# Fitting a helical minibinder to a RES domain-containing protein

How does a helix hold on to a surface where charged groups, hydrophobic side chains and exposed backbone lie side by side? Covering hydrophobic atoms is generally favorable, but a polar group that loses its water needs a partner in return. That is our problem at this site, a patch of loops and short helices on a RES domain-containing protein from Bacteroidota.

Here is the target: MIVYRISREAYANDLSGKGAMLYGARWNSKGKPALYTAASISLAMLEVAVHINPIKVPKDLQLVKIQVPELLIKKVPMEDLDPSWKESPPSHFTQDIGDEFLLERKYFILQVPSAVVPEENNYIINPMHPQFDNLEILSISPLRFDARLFP

And here is our starting minibinder, 92 residues long: PSEEEVQKILDRAMSLMDILAEKVKKQPKYGELFNLFVQARRVVKKRLKNGGSGIDIIYELLDIIEDLANSDDYQEFLNKKDRIKELIKALQ

Backbone model:
């Protein structure tokens, strides 16, 4: 399957999940590497856009297309989530789910609802799983948001 | 490098992945070492796929990571972190 990630040019080739490891994210606590990807280019764009300062829109964003083996997928059903799962900052609840997935290494991919578009999915890829060696970057290309999105 | 040598390097990297994953589980501060190992494994695999240039750098990189994987001294990692980054960059 093809998944999408948007990053600054300096980090576009880095699939290691370093950013999520350093700071934690919704589905992992600090200290666990995790690669966050989106199901579509538009979802990836929205995931970045909600954090952009309209005055300081980055000019070095890259769209990274990644081929991922479509196997060993754990799905997190919406009905299993506390209604507060979308809150900012992330709760321990969603981080505990992701940490278990990452440390157990039974599954390769965690399919989670997007906090931005809950009817759509993000894919958390486990860098600690043996299948991670089979990821392939298909392309890295400049990404620009339409100026009307940041009037 | 021969096909046998390539396979021994890949097997070593797989063994290190298991050791380092367990280390992160017990001591989350080692997440950065695991992250560097993920980066190292990708550049090593690419080099081996493309004729295996830089074999001496590959051995030094894996030797350092293996020593750190089998050490309980976090300061040793902090002392070696920049060298690991240099070796990864040299293989890119």
């Amino acid at each position: 399957m093809i998944v999408y990630r948007i990053s600054r040019e300096a980090y576009a080739n880095d699939l290691s999940g370093k950013g999520a490891m350093l700071y934690g994210a919704r589905w992992n606590s600090k200290g666990k590497p995790a690669l966050y990807t989106a199901a579509s280019i538009s979802l990836a764009m929205l995931e970045v856009a909600v954090h952009i300062n309209p005055i300081k829109v980055p000019k070095d964003l890259q769209l990274v297309k990644i081929q991922v083996p479509e196997l060993l997928i754990k799905k997190v059903p919406m009905e299993d989530l506390d209604p507060s799962w979308k809150e900012s900052p992330p709760s321990h609840f969603t981080q505990d789910i992701g940490d278990e997935f990452l440390l157990e290494r039974k599954y390769f991919i965690l399919q989670v609802p997007s906090a931005v578009v809950p009817e759509e999915n993000n894919y958390i890829i486990n860098p600690m799983h043996p299948q991670f060696d089979n990821l392939e970057i298909l392309s890295i290309s400049p990404l620009r948001f339409d100026a009307r999105l940041f009037p | 490098p021969s096909e046998e040598e390539v396979q021994k390097i890949l097997d070593r990297a797989m063994s290190l992945m298991d050791i380092l994953a367990e280390k992160v589980k017990k001591q989350p501060k080692y997440g950065e070492l695991f992250n560097l190992f993920v980066q190292a494994r990708r550049v090593v695999k690419k080099r081996l796929k493309n004729g295996g240039s830089g074999i001496d750098i590959i051995y030094e990189l894996l030797d350092i990571i293996e020593d750190l994987a089998n050490s309980d001294d976090y300061q040793e990692f902090l002392n070696k972190k920049d060298r690991i980054k240099e070796l990864i960059k040299a293989l890119q």

Every structure and binding effect we discuss is predicted by computation, and none is measured in a laboratory.

At the start, the binder's helix 1 lays Met14 and Met17 against target Pro130 and pairs Asp18 with target Arg105. Helix 2 brings Phe34, Asn35 and Val38 to the site, and its Arg41 forms a salt bridge with target Asp133. We compare each variant with the working design, the strongest candidate up to that point, from which it is made.

## N35A

We begin on helix 2 with N35A, and predicted binding is greatly improved. Binder Asn35 hydrogen-bonds to target Ser16, including its backbone, and rests against target Lys18 and Met21. Alanine gives up those bonds and only grazes target Asp14, Ser16 and Lys18.

The binder resettles, losing some helix 1 contacts while its Met17 finds target Met128, its Val24 target Met21, and its Phe34 target Ser16. The smaller side chain probably permits a fit worth more than the hydrogen bonds. We carry N35A forward.

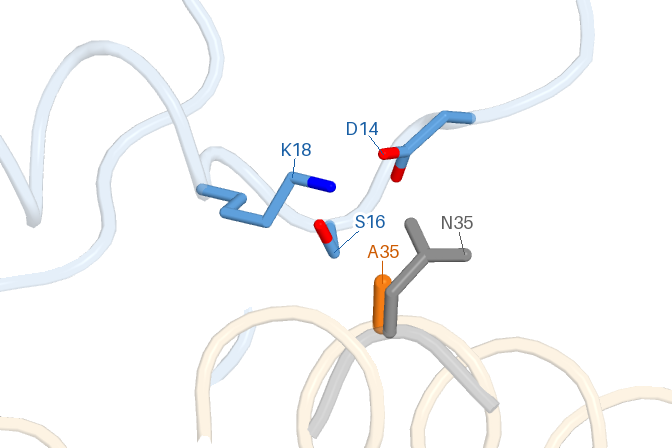
N35A near target Asp14, Ser16 and Lys18, with the old binder overlaid on the new pose, the old side chain gray, the new one orange and target residues blue. Dashes in these pictures mark polar contacts in a single prediction; some don't hold up in repeat predictions, and the text doesn't count them.

## A35L

At the same position, A35L is predicted to be very harmful. Where alanine makes light contact, leucine presses against target Ser16, Lys18, Met21 and Pro33. The binder moves, and the contacts just gained by its Met17, Val24 and Phe34 disappear. Bulk here seems to buy local contact at the expense of the overall fit, so Ala35 stays.

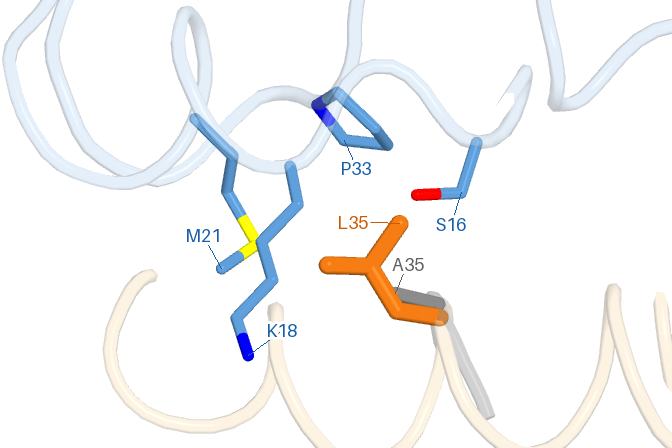
A35L among target Ser16, Lys18, Met21 and Pro33, with the old binder overlaid on the new pose.

## R41K+K49L

With R41K+K49L, both on helix 2, predicted binding is sharply reduced. In the working design, Arg41 pairs with target Asp133 and hydrogen-bonds to the backbone of target Pro127 and His129. Lysine keeps the salt bridge but loses those bonds, while Leu49 drops a faint contact with target Asn134. Arginine's branched head, with its several hydrogen-bond donors, may be what is missing, although this variant cannot separate the substitutions.

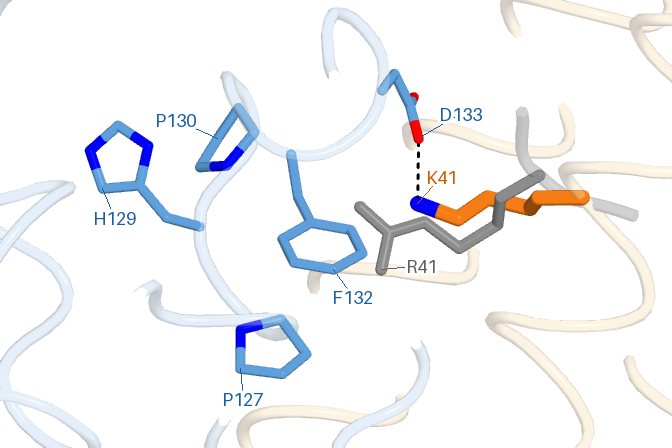
R41K beside target Pro127, His129, Pro130, Phe132 and Asp133.

## M17S

On helix 1, M17S reduces predicted binding. Binder Met17 lies against target Met128, whereas serine finds no lasting partner here. The pose changes, and binder Phe34 leaves target Ser16 and Met21. In this setting, losing the contact from position 17 may unsettle the neighboring helix too. The working design keeps methionine.

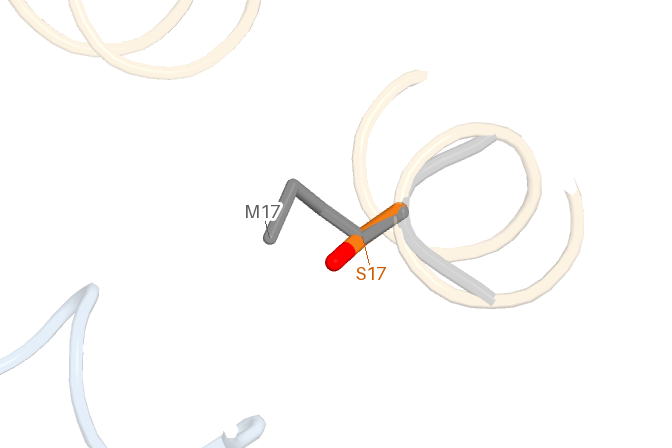
M17S, with the old binder overlaid on the new pose and no target residue near enough to draw.

## R42E

Reversing a charge on helix 2 with R42E is predicted to be strongly harmful. Binder Arg42 sits against target Asp133, but the glutamate variant cannot be placed reliably, so we have no new contacts to inspect. Repulsion between neighboring carboxylates is a plausible explanation. We retain Arg42.

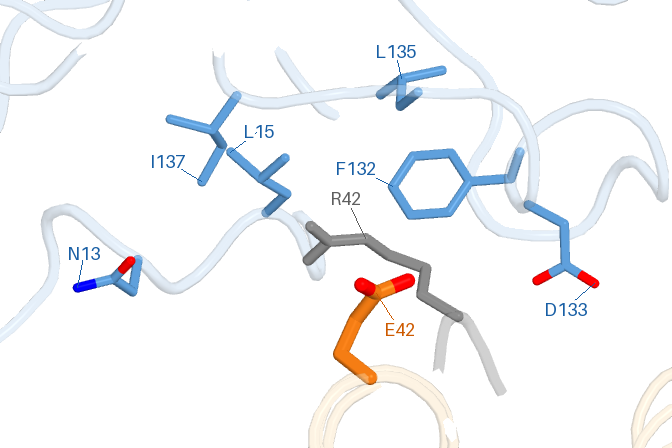
R42E with target Asn13, Leu15, Phe132, Asp133, Leu135 and Ile137.

## M14L+A35H

M14L+A35H changes both helices, and predicted binding is greatly reduced. Beforehand, binder Met14 skims target Arg105, Met128 and Pro130, while binder Ala35 skims target Asp14, Ser16 and Lys18. The variant yields no trustworthy arrangement of the complex. Crowding by the histidine ring would agree with the leucine result at position 35, but M14L may contribute. Neither is kept.

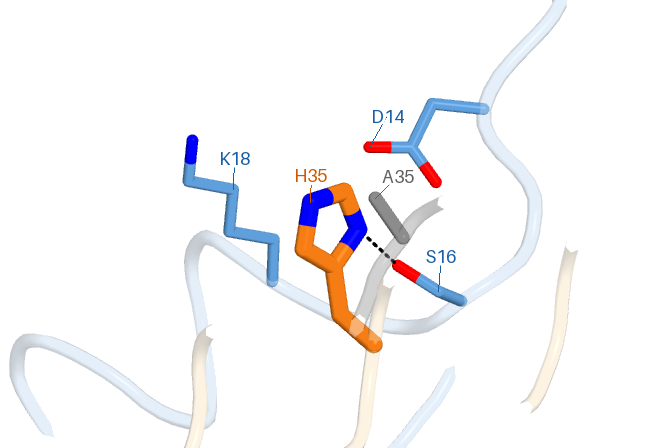
A35H near target Asp14, Ser16 and Lys18.

## D18N

Next, D18N on helix 1 is predicted to be harmful. Binder Asp18 makes a salt bridge with target Arg105. Asparagine, similar in size but neutral, makes a hydrogen bond instead, and the binder shifts. This suggests that the negative charge supplies something that hydrogen bonding alone does not replace, and Asp18 remains.

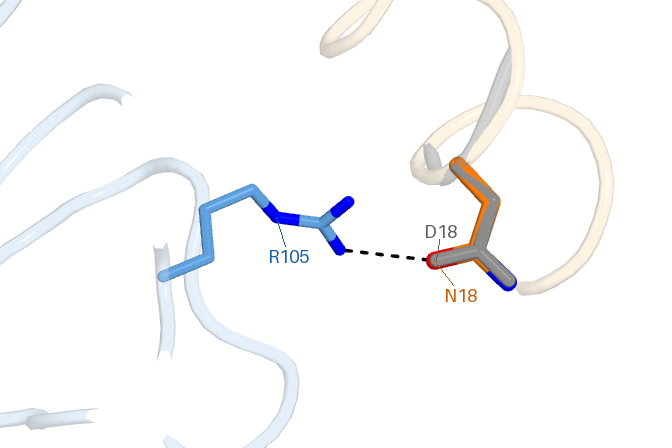
D18N facing target Arg105, with the old binder overlaid on the new pose.

## M14R+R42H

Predicted binding is reduced by M14R+R42H. On helix 1, Arg14 replaces methionine's glancing contacts with firmer contact at target Pro130 and a salt bridge to target Asp133. On helix 2, His42 loses arginine's contact with that same aspartate and finds no stable alternative. The new salt bridge apparently fails to offset the other changes, which include a shifted pose, and we set the pair aside.

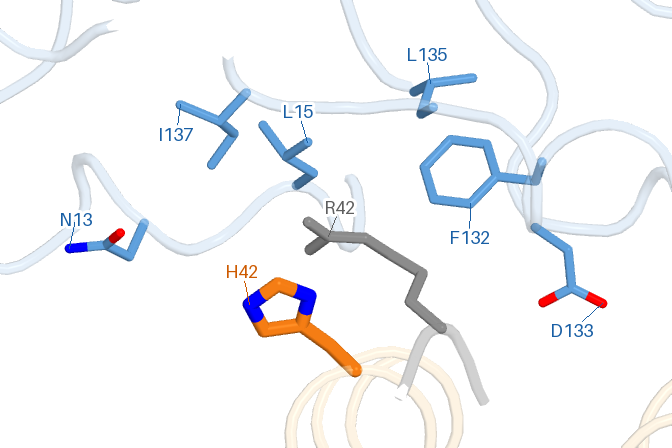
R42H with target Asn13, Leu15, Phe132, Asp133, Leu135 and Ile137.

## E32Y+A35S

The helix 2 pair E32Y+A35S is predicted to be harmful. Tyr32, like the glutamate it replaces, only brushes target Lys18. Ser35 meets that lysine more fully than alanine does, while binder Arg42 loses target Asp133. Removing a negative charge near lysine could be costly, as could adding a hydroxyl in a tight space. The contacts do not decide between them.

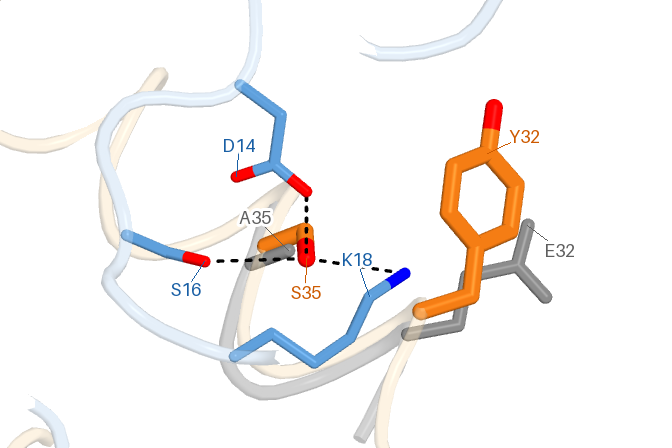
E32Y+A35S beside target Asp14, Ser16 and Lys18.

## R41L

With R41L alone, predicted binding is severely reduced. Leucine on helix 2 can reproduce neither arginine's salt bridge to target Asp133 nor its hydrogen bonds to the backbone of target Pro127 and His129. It scarcely reaches the aspartate, and binder Arg42 loses hold there too. This isolates position 41 and supports the inference that arginine's reach and polar head anchor the helix.

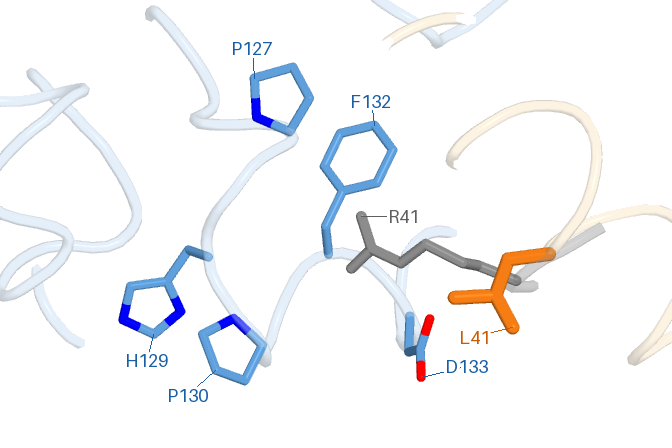
R41L beside target Pro127, His129, Pro130, Phe132 and Asp133.

## V38I+K49H

Still on helix 2, V38I+K49H is predicted to be very harmful. Binder Val38 fits against target Ser16 and Phe132, and isoleucine keeps both while adding target Pro127. His49 loses lysine's slight contact with target Asn134. As the pose moves, binder Phe34 separates from target Ser16 and Met21. An extra methyl group may be enough to displace the helix, though we cannot exclude a cost from K49H.

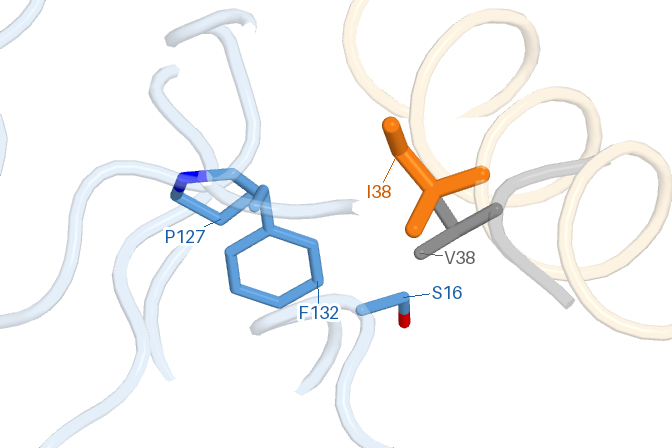
V38I among target Ser16, Pro127 and Phe132.

## D18L+R42Y

Combining substitutions on both helices, D18L+R42Y reduces predicted binding. Leu18 forfeits the salt bridge to target Arg105, retaining only marginal contact there and at target Pro130. Tyr42 exchanges arginine's contact with target Asp133 for a hydrogen bond to target Asn13. Lost charge complementarity would fit the earlier variants at both positions, but their shares are unresolved. The working design still carries only N35A.

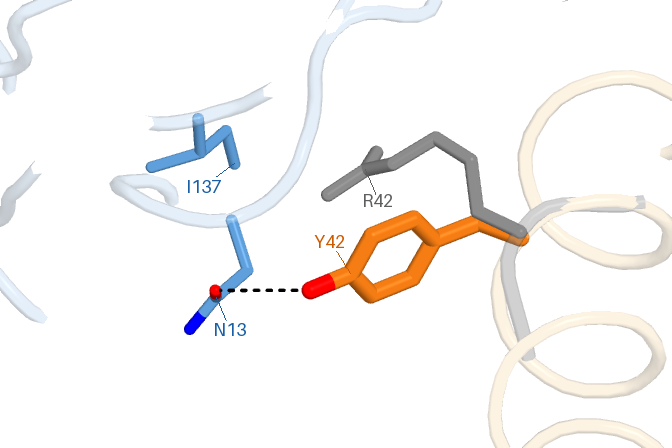
R42Y near target Asn13 and Ile137, with the old binder overlaid on the new pose.

## G31A

With G31A on helix 2, predicted binding is improved. Glycine hardly reaches target Lys18, whereas alanine nestles against both Lys18 and Leu22 on the target's helix, leaving the other contacts intact. The methyl group probably fills a small gap, and alanine's greater preference for helices may also help. G31A joins the working design.

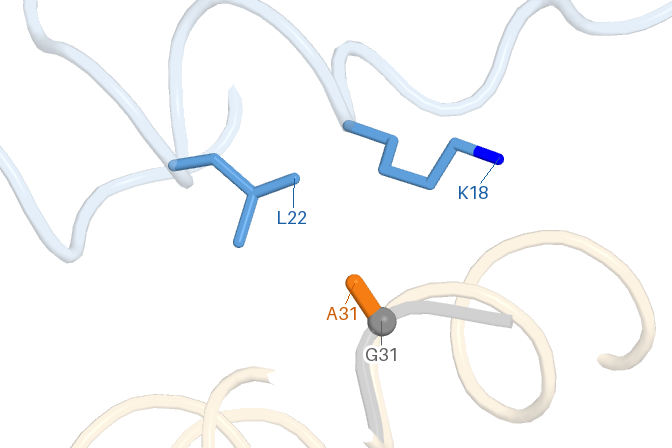
G31A beside target Lys18 and Leu22.

## D18Q+A31Q

Placing glutamine on each helix with D18Q+A31Q is predicted to be strongly harmful. Gln31 keeps alanine's contacts with target Lys18 and Leu22, but Gln18 trades the salt bridge to target Arg105 for a faint contact. Binder Ala21 and Phe34 also lose target Met128. The missing charge is a likely contributor, given D18N, and bulk at position 31 may add to the cost. We keep Asp18 and Ala31.

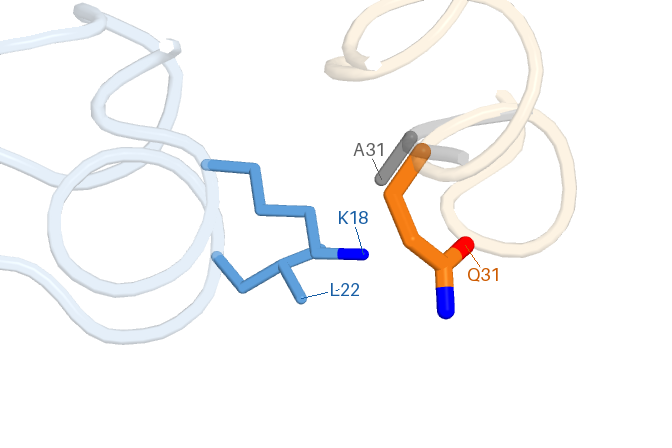
A31Q beside target Lys18 and Leu22.

## M17S+E32D

M17S+E32D is predicted to be helpful. On helix 2, the shorter Asp32 turns glutamate's glancing contact with target Lys18 into a salt bridge. On helix 1, Ser17 this time maintains methionine's contact with target Met128. Binder Ala21 loses that target residue, and binder Arg41 loses its backbone bond to target His129.

The new salt bridge is an attractive explanation, since M17S alone reduces predicted binding in the earlier design. However, Ala31 is now present and E32D is never tested alone, so the credit belongs to the pair. Both go forward.

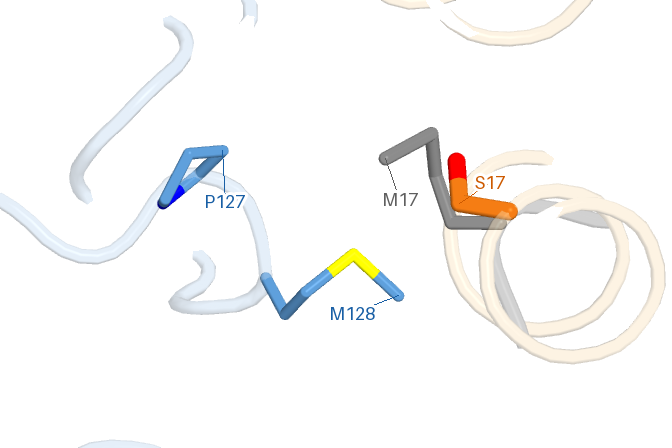
M17S near target Pro127 and Met128.

## F34D+R41K

With F34D+R41K on helix 2, predicted binding is greatly reduced. In the working design, Phe34 contacts target Ser16, Met21, Pro33 and Met128, while Arg41 holds target Asp133 and the Pro127 backbone. No dependable pose emerges for the variant. Aspartate would put a charge into largely hydrophobic surroundings, and lysine offers fewer hydrogen bonds than arginine, so either could contribute. We keep neither.

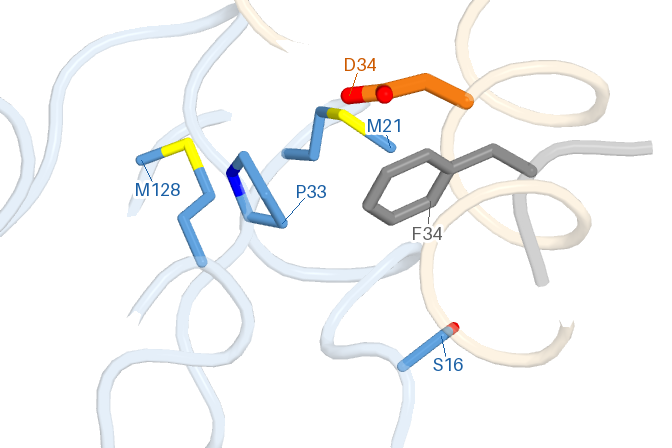
F34D among target Ser16, Met21, Pro33 and Met128.

## M17S+G31A+E32D+N35A

The best design overall carries M17S+G31A+E32D+N35A. Its predicted binding is greatly improved over the start, and its interface is modelled with confidence.

Here is its sequence: PSEEEVQKILDRAMSLSDILAEKVKKQPKYADLFALFVQARRVVKKRLKNGGSGIDIIYELLDIIEDLANSDDYQEFLNKKDRIKELIKALQ

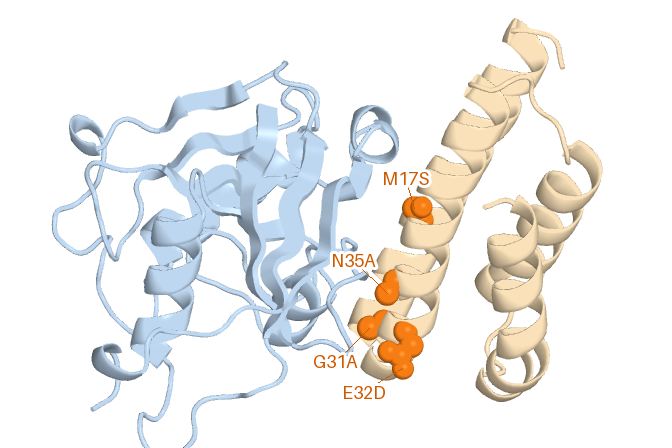
The whole final complex, with the target pale blue, the binder pale orange and side chains that differ from the start as orange spheres.

So what does this target want? The predictions favor a close-fitting helix 2, with small alanines at binder positions 31 and 35 near target Lys18. Binder Phe34 supplies an aromatic surface for target Met21, Pro33 and Met128, and binder Val38 a compact one for target Ser16 and Phe132, although both positions are varied only in pairs.

Around that center, the predictions favor matched charges: binder Asp18 with target Arg105, binder Asp32 with target Lys18, and binder Arg41 and Arg42 beside target Asp133. Binder Arg41 and Lys45 also hydrogen-bond to the target's backbone. Serine at binder position 17 is supported only alongside Ala31 and Asp32.

The predictions argue against enlarging binder position 35, neutralizing 18, replacing arginine at 41 or making 42 acidic and, less certainly, against charge at 34 or added bulk at 38. On this surface, an extra contact appears useful only when the rest of the binder can still sit well.